# An antibody Fv against a cupin domain

The target is a cupin type-2 domain-containing protein from an Actinomycetes bacterium.

Target (residues unprefixed): MSDGPVPAAQLGVVRPFERIEWVDEAKFGRVSADVAKAASEAGALRKFMSRGEEGLYVQYSTLPADFHIAPHTHDKGEVLYILRGSCTVEPSGEVLGPNDSAVVPPNNEYGLRAGTEGMDFLTIRNGDAVVAFEKA

Starting Fv (heavy chain H: and light chain L:, each numbered sequentially): VH: QVQLLESGGGLVQPGRSLRLSCAASGFTVSDYAMHWVRQPPGKGLEWVSGSGLTDGTAVYADSVKGRFTISRDSAKNSLHLQMNSLRVEDTALYYCAKLGYTYDEETSLLRAEIIWGQGTMVTVSS VL: AIRMTQSPSSLSASVGDRVTITCRASQSINIWVNWYQQKPGKAPNLLIYAASNLESGVPSRFSGSGSGTDFTLTISSLQPEDFATYYCQQADRKPRTFGGGTKVEIK

Modelled complex:
């Protein structure tokens, strides 16, 4: 273990966007092989910027026009931050565009529907991705 | 049961207008992106217009832009296409369609939600 | 708008043949292409969505592949009921343009 201070010039982890791999959902799904293939291809639309390093979870997602994420809940709060395009939040009907954000409390049901140009956005959680990585 | 039923087609002269209607049952039309697609007799499919959750997000094919207007009527659960300044080239069978994708995070399942109507024929001729 | 160039425009084939139909998008559409089958007098019927996902009830002889700009629909062993016209459609953005169609006819 290190007993000395970390050098001030050292970065922890650097992830240039183009080097981050698209997510392979087949590794994380509980579905049949055919359904896992479909989920994996849908998941190729996400990248993990951080999976809990330093207590931070940040995910990049890109969706085509009118793509619908069905209403669902999460056991953790999250922030959605829009980078490009737009979405309508369900059930409220509020429209988010670039630089808009939404704070979603834990266990609140919500859905998203991407606008006519699709949407790119970040999902930010107060996550403990270390626990998520240790799932069987 | 989920259905789309188009109406309002007919024979009209060039330069005139028609309004197409599409009645939806089995789902709420205002919850989904809805589209008009046409097919001239003996020819391929051509996307005409689509609306997201609000009419202000409507998009049109270049061939109809400025002449056609897509809209929804939430009270009647219907989609509409107002077609002005009709041309012979607008002659086609007009389909109403739900052309969407839904991802369910709980099941990790992507599914297409694709529903077509039977179409309503529009003939533009003098 | 994104152009979808579909080829061939028609083909003749025998029952049991392997049939391949291609679409090329004028710019990347990721995986967001649908494939439809249409028989005379009927509305289009979805076969494949998001490049490679088989719609429920569609026989496994149909498959789709590709990403980016180049996409393929394959029928591994053509059956009598497969003589129809096939269309690709990009679903990445609006306008949601269709390919020109491929008519598959009995030889």
């Amino acid at each position: 273990m290190s007993d000395g201070p970390v050098p001030a010039a050292q970065l922890g982890v650097v992830r240039p966007f183009e080097r981050i791999e698209w997510v392979d959902e087949a590794k994380f799904g509980r579905v049949s092989a055919d359904v896992a293939k479909a989920a994996s291809e849908a998941g190729a639309l996400r990248k993990f910027m951080s999976r809990g390093e330093e207590g931070l979870y940040v995910q990049y997602s890109t969706l085509p026009a009118d793509f619908h994420i069905a209403p669902h809940t999460h056991d953790k709060g999250e922030v959605l931050y829009i980078l490009r395009g737009s979405c309508t939040v369900e059930p409220s009907g509020e429209v988010l565009g670039p630089n808009d954000s939404a704070v979603v409390p834990p266990n609140n049901e919500y859905g998203l529907r991407a606008g006519t140009e699709g949407m790119d956005f970040l999902t930010i959680r107060n996550g403990d991705a270390v626990v998520a990585f240790e799932k069987a | 049961q989920v259905q789309l039923l188009e109406s309002g087609g007919g024979l009209v002269q060039p330069g005139r207008s028609l309004r197409l209607s599409c009645a939806a049952s089995g789902f709420t039309v205002s919850d989904y992106a809805m589209h008009w697609v046409r097919q001239p007799p003996g020819k391929g499919l051509e996307w005409v217009s689509g609306s997201g959750l609000t009419d202000g997000t409507a998009v049109y094919a270049d061939s109809v832009k400025g002449r056609f207007t897509i809209s929804r009527d939430s009270a009647k659960n219907s989609l509409h296409l107002q077609m002005n300044s009709l041309r012979v080239e607008d002659t086609a069978l007009y389909y109403c369609a739900k052309l969407g994708y839904t991802y369910d995070e709980e099941t990790s399942l992507l599914r297409a939600e694709i529903i077509w109507g039977q179409g309503t024929m529009v003939t533009v001729s003098s | 708008a994104i152009r979808m160039t579909q080829s061939p425009s028609s083909l003749s084939a025998s029952v049991g043949d392997r049939v391949t139909i291609t679409c090329r998008a004028s710019q990347s559409i990721n995986i967001w292409v649908n494939w439809y089958q249409q028989k005379p007098g009927k509305a289009p019927n979805l076969l494949i969505y998001a490049a490679s996902n088989l719609e429920s009830g569609v026989p496994s002889r149909f498959s789709g592949s590709g990403s980016g700009t180049d996409f393929t629909l394959t029928i591994s062993s053509l059956q009598p009921e497969d003589f129809a016209t096939y269309y690709c459609q990009q679903a990445d953005r609006k306008p949601r343009t269709f390919g020109g169609g491929t008519k598959v006819e009995i030889k």

All structures and effects are computed, from comparisons of predicted interfaces, and none is measured.

## The light chain and CDR-H3 around Ala65–His68

With L:p.Ser52Asn + L:p.Asp92Met, predicted binding gets worse. L:Ser52 only grazes target Glu41, while L:Asp92 in CDR-L3 forms a backbone hydrogen bond with Ala65. The mutant cannot be placed reliably, so the cause is unclear, and the starting Fv remains the working design.

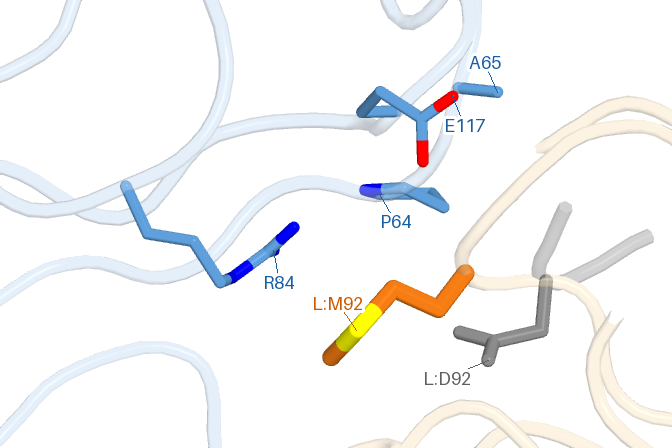
L:p.Asp92Met near Pro64, Ala65 and Arg84, with the old side chain gray, the new one orange and target residues blue. Each close-up shows one of several predicted models, with close polar atoms joined by dashes; a bond that most other predictions lack is treated as absent in the text.

Introducing H:p.Glu106Arg + L:p.Lys94Tyr is expected to raise binding greatly. In CDR-H3, H:Arg106 reaches Phe133, where glutamate had no lasting contact. L:Tyr94 trades lysine's salt bridge to Asp66 for a hydrogen bond and lies against Ala65, Asp66 and Thr116. A ring with a hydroxyl can cover surface while still satisfying a carboxylate, although either swap may drive the gain. This becomes the working design.

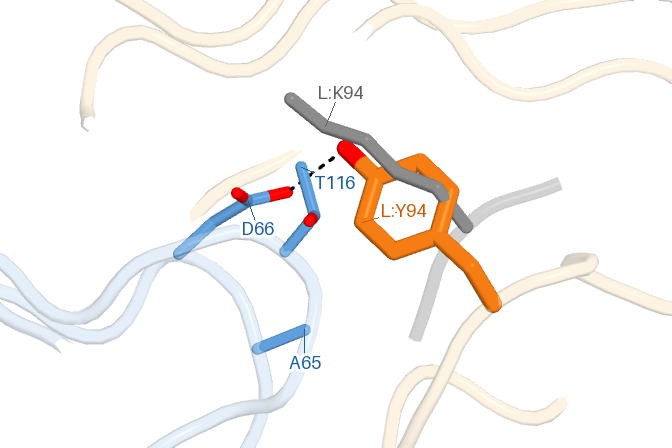
L:p.Lys94Tyr beside Ala65, Asp66 and Thr116.

H:p.Asp55Thr + H:p.Tyr101Trp + H:p.Tyr103Glu + L:p.Leu54Gly likely makes a much looser binder. H:Asp55 and L:Leu54 have little or no contact, but both tyrosines rest on Phe67 and pair their backbones with His68, and H:Tyr103 also with Ala70. Disturbing this pairing is a plausible cause, though no dependable pose emerges to confirm it.

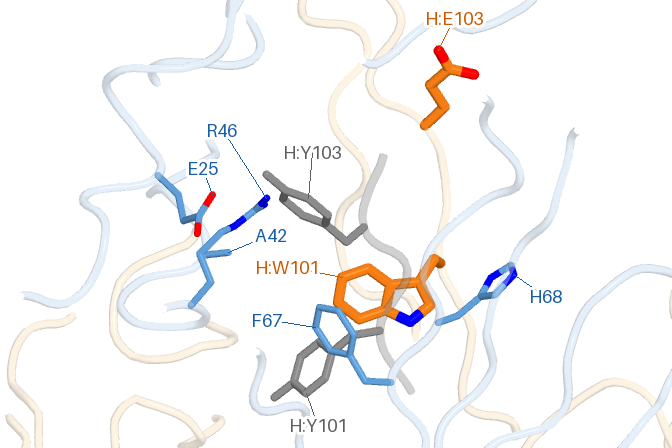
H:p.Tyr101Trp + H:p.Tyr103Glu laid onto the earlier pose, near Ala42, Phe67 and His68.

For H:p.Ser108Thr + L:p.Arg93Gln + L:p.Arg96Phe, modelled binding deteriorates. H:Thr108 brushes Glu25 and L:Gln93 meets Glu117. Phenylalanine, however, cannot supply L:Arg96's salt bridge to Asp66 or its hydrogen bond to the Ala65 backbone, and it loses touch with the target. The pose shifts, and H:Tyr101 and H:Thr102 lose their hydrogen bonds to His68.

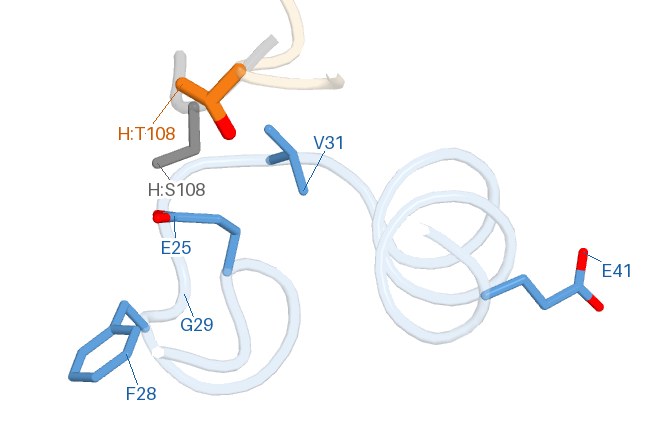
H:p.Ser108Thr near Glu25, Val31 and Glu41.

The H:p.Thr102Ser + L:p.Asn30Tyr + L:p.Tyr94Gln mutant is predicted to be a far weaker binder. The replaced residues hold His68, the Ala44 backbone and the Ala65–Asp66–Thr116 patch, respectively. Losing the L:Tyr94 ring may be costly, but without a trustworthy pose the swaps cannot be told apart.

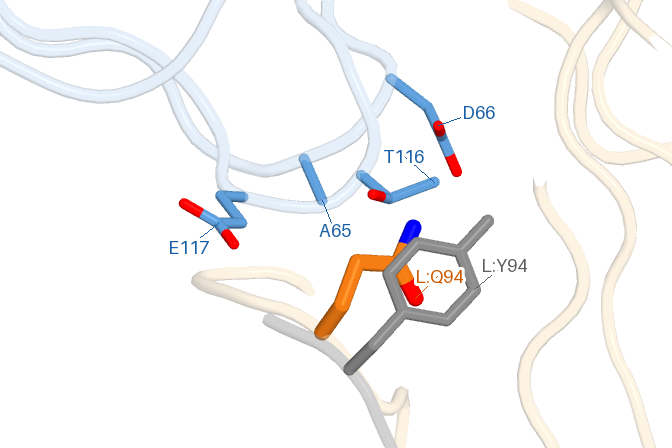
L:p.Tyr94Gln laid onto the earlier pose, beside Ala65, Asp66 and Thr116.

## The surroundings of Asp66

When it comes to H:p.Leu99Phe + L:p.Asp92Tyr + L:p.Arg96Tyr, computed binding gets better. H:Phe99, like leucine, only skims Asp66. L:Tyr92 keeps the backbone bond to Ala65 and adds packing on Pro64. L:Tyr96 lies against Ala65 and hydrogen-bonds to its backbone and to Asp66, suggesting that the hydroxyl supplies what phenylalanine lacked. H:His35 and the H:Tyr101 backbone also gain bonds to Asp66, although L:Arg93 now sits near the like-charged Arg84. All three swaps enter the working design.

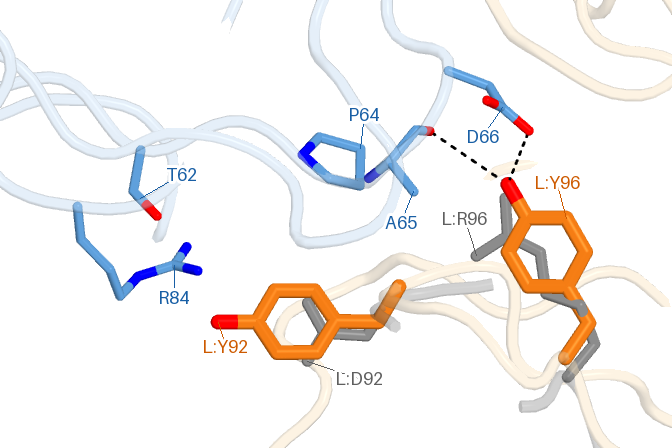
L:p.Arg96Tyr + L:p.Asp92Tyr around Pro64, Ala65 and Asp66.

Introducing H:p.Thr102Ile + H:p.Ser108Asn + L:p.Trp32Leu + L:p.Tyr96Arg is predicted to lower binding sharply. H:Ile102 adds contact with Ala70 and H:Asn108 with Val35, but the smaller L:Leu32 gives up Leu45 and Phe67 while picking up Ala42. L:Arg96 restores the salt bridge, yet its hold on Ala65 disappears, as do the bonds from H:His35 and H:Tyr101 to Asp66. Charge pairing seems a poor exchange for this network.

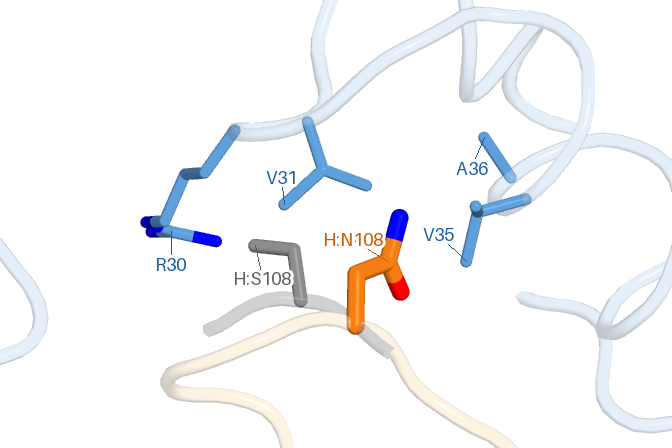
H:p.Ser108Asn near Val31 and Val35.

## The heavy-chain loops along Phe67 and Thr88

H:p.Tyr101Asn + H:p.Thr107Leu likely leaves the binder neither tighter nor looser. H:Asn101 retains the Phe67 contact and the backbone pairing with His68, though not with Asp66, so the ring appears dispensable here. H:Leu107 loses only a glancing contact with Arg30. The working design is unchanged.

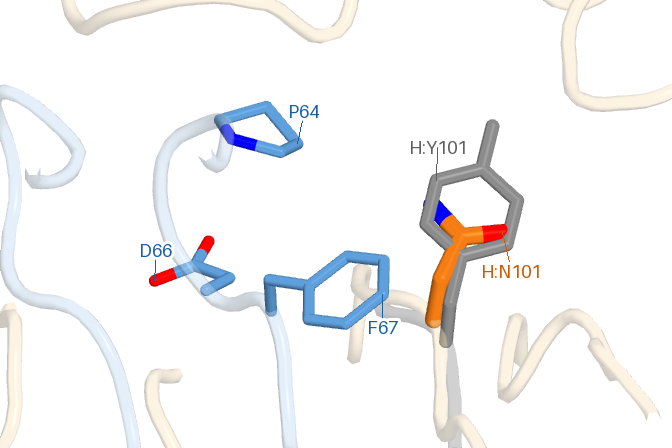
H:p.Tyr101Asn beside Pro64, Asp66 and Phe67.

For H:p.Thr54Val + H:p.Tyr103Trp + H:p.Ser108Gly, predicted binding holds steady. In CDR-H2, H:Val54 loses Thr88 but gains Ser86 and Gly115. H:Trp103 preserves the backbone pairing and extends to Glu25 and Leu45, while H:Gly108 releases Val31. Gains and losses may cancel, and none of the swaps is kept.

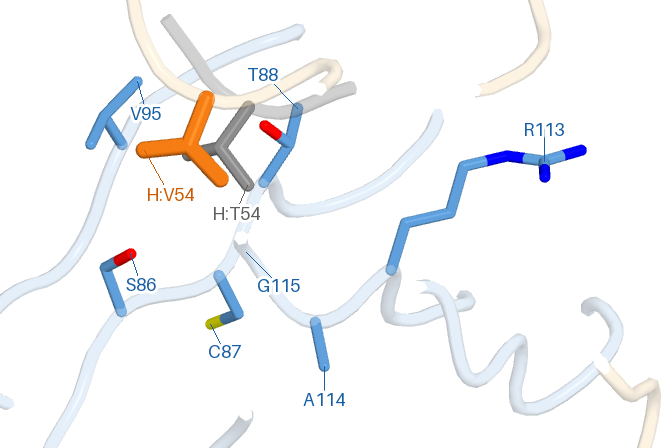
H:p.Thr54Val among Ser86, Cys87, Thr88, Val95 and Gly115.

The H:p.Tyr101Asp + H:p.Leu109Phe + L:p.Tyr96Met mutant is modelled as a weaker binder. H:Asp101 makes the same contacts as asparagine did, but brings a negative charge near Asp66. H:Phe109 finds no steady partner where leucine had little contact. L:Met96 still touches Ala65 but loses tyrosine's hydrogen bonds. Repulsion and the missing hydroxyl are both plausible causes.

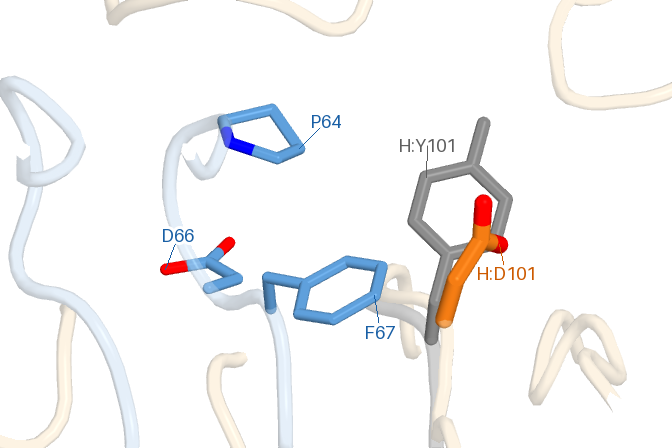
H:p.Tyr101Asp beside Pro64, Asp66 and Phe67.

With H:p.Thr102Lys + H:p.Ser108Thr + L:p.Tyr96Arg, expected binding gets worse. H:Lys102 adds Ala70, and H:Thr108 moves from Val31 to Lys37 and Ala38, bonding to the latter's backbone. L:Arg96 again forms its salt bridge but loses Ala65, and H:His35 lets go of Asp66. The recurrence points toward tyrosine at L:96, although H:Thr102 is replaced both times too.

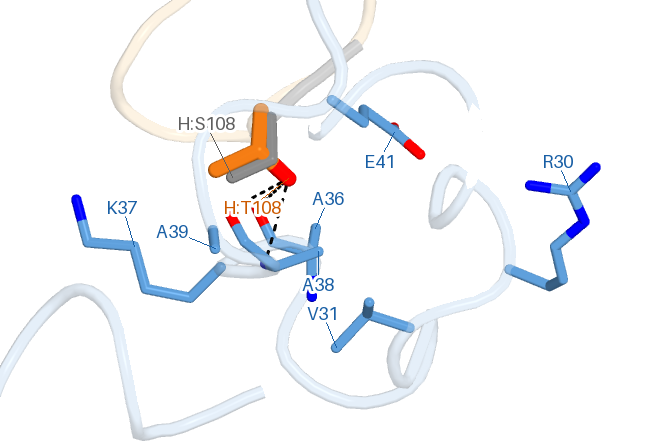
H:p.Ser108Thr near Val31, Lys37 and Ala38.

## The rim near Pro64 and the edge at His68–Ala70

Introducing L:p.Asn30Tyr + L:p.Tyr92Asp + L:p.Tyr94Pro is expected to lower binding. In CDR-L1, L:Tyr30 exchanges a hydrogen bond to Ala44 for packing along Ala42–Leu45. L:Asp92 keeps its backbone bond but loses Pro64. L:Pro94, with neither hydroxyl nor backbone NH, retains only packing on Thr116. The pose shifts and heavy-chain bonds to Asp66 break, suggesting that these CDR-L3 rings help seat the Fv.

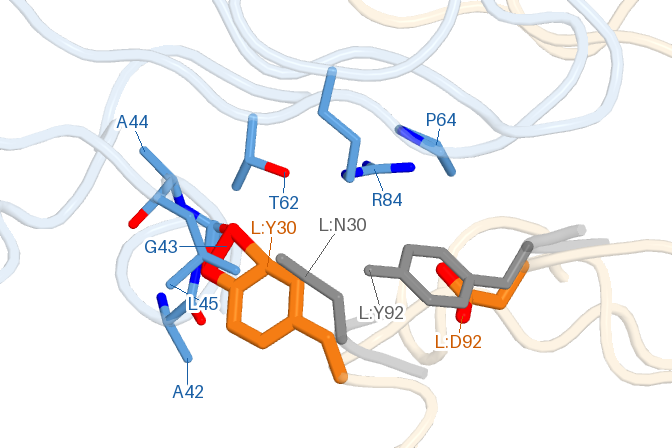
L:p.Asn30Tyr + L:p.Tyr92Asp near Ala42–Leu45 and Pro64.

H:p.Val59Ile + H:p.Tyr103Asn + H:p.Arg106Met + L:p.Ala91Asn likely makes a looser binder. H:Ile59 slackens the contact with Thr116, while H:106 has no steady contact before or after, and L:91 stays marginal. H:Asn103 reaches Phe133 and bonds to the Ala70 backbone, but loses Phe67 and the backbone-to-backbone pairing with His68 and Ala70. That loss probably outweighs new hydrogen bonds from CDR-H2.

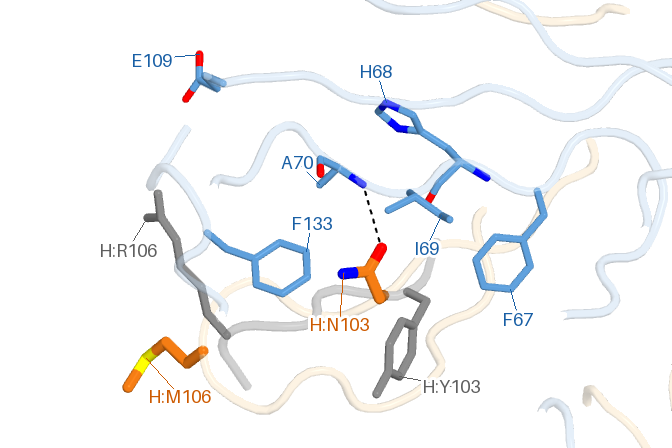
H:p.Tyr103Asn + H:p.Arg106Met near Phe67, His68, Ala70 and Phe133.

For H:p.Ala33Gly + H:p.Leu53Pro + H:p.Tyr103Trp + L:p.Asn30Tyr, computed binding improves. H:Gly33 eases away from Asp66, H:Pro53 leaves Arg113, and neighbouring H:Thr54 gains a hydrogen bond to Thr88. H:Trp103 keeps the backbone pairing while covering Glu25, Phe67 and Ile69, and L:Tyr30 leaves Ala44 for Trp22. Broader aromatic packing may help, but both aromatic swaps also occur in mutants that bring no gain, so context appears to matter. All four are kept.

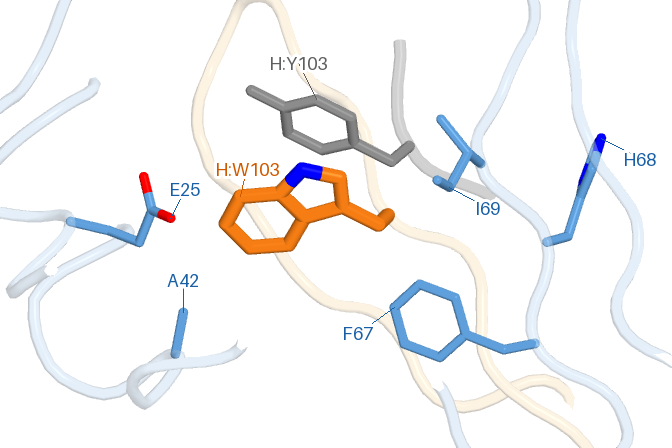
H:p.Tyr103Trp against Glu25, Phe67 and Ile69.

## What the target asks of a binder

This last mutant is the best overall, predicted to bind far better than the start. It combines H:p.Ala33Gly + H:p.Leu53Pro + H:p.Leu99Phe + H:p.Tyr103Trp + H:p.Glu106Arg with L:p.Asn30Tyr + L:p.Asp92Tyr + L:p.Lys94Tyr + L:p.Arg96Tyr.

Final Fv: VH: QVQLLESGGGLVQPGRSLRLSCAASGFTVSDYGMHWVRQPPGKGLEWVSGSGPTDGTAVYADSVKGRFTISRDSAKNSLHLQMNSLRVEDTALYYCAKFGYTWDERTSLLRAEIIWGQGTMVTVSS VL: AIRMTQSPSSLSASVGDRVTITCRASQSIYIWVNWYQQKPGKAPNLLIYAASNLESGVPSRFSGSGSGTDFTLTISSLQPEDFATYYCQQAYRYPYTFGGGTKVEIK

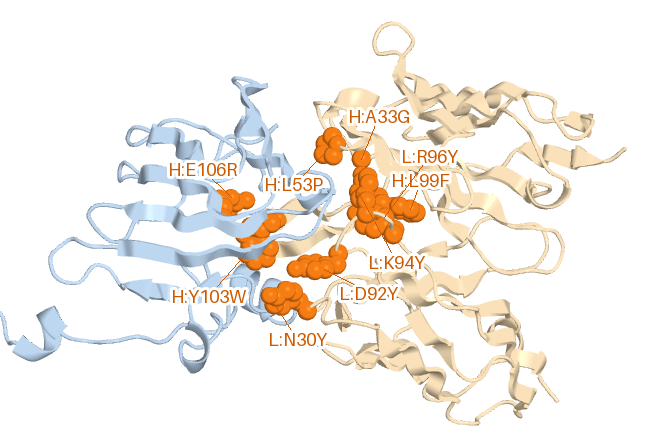
The final complex, with the target pale blue, the binder pale orange and side chains that differ from the start as orange spheres.

The predictions favor a binder centred on target Pro64–Ala70. Around Asp66 they prefer tyrosines at L:94 and L:96, which both pack and hydrogen-bond, supported by H:His35. Pro64 and Phe67 suit the rings of L:Tyr92 and L:Trp32. Along His68–Ala70, the favored designs keep CDR-H3's backbone pairing, with threonine at H:102 and tyrosine or tryptophan at H:103, while H:101 tolerates neutral asparagine.

The predictions argue against trading the CDR-L3 tyrosines for salt bridges or hydroxyl-free side chains, shrinking L:Trp32, or putting acids at H:101 or H:103. Since every mutant combines swaps, each preference for a single position remains an inference.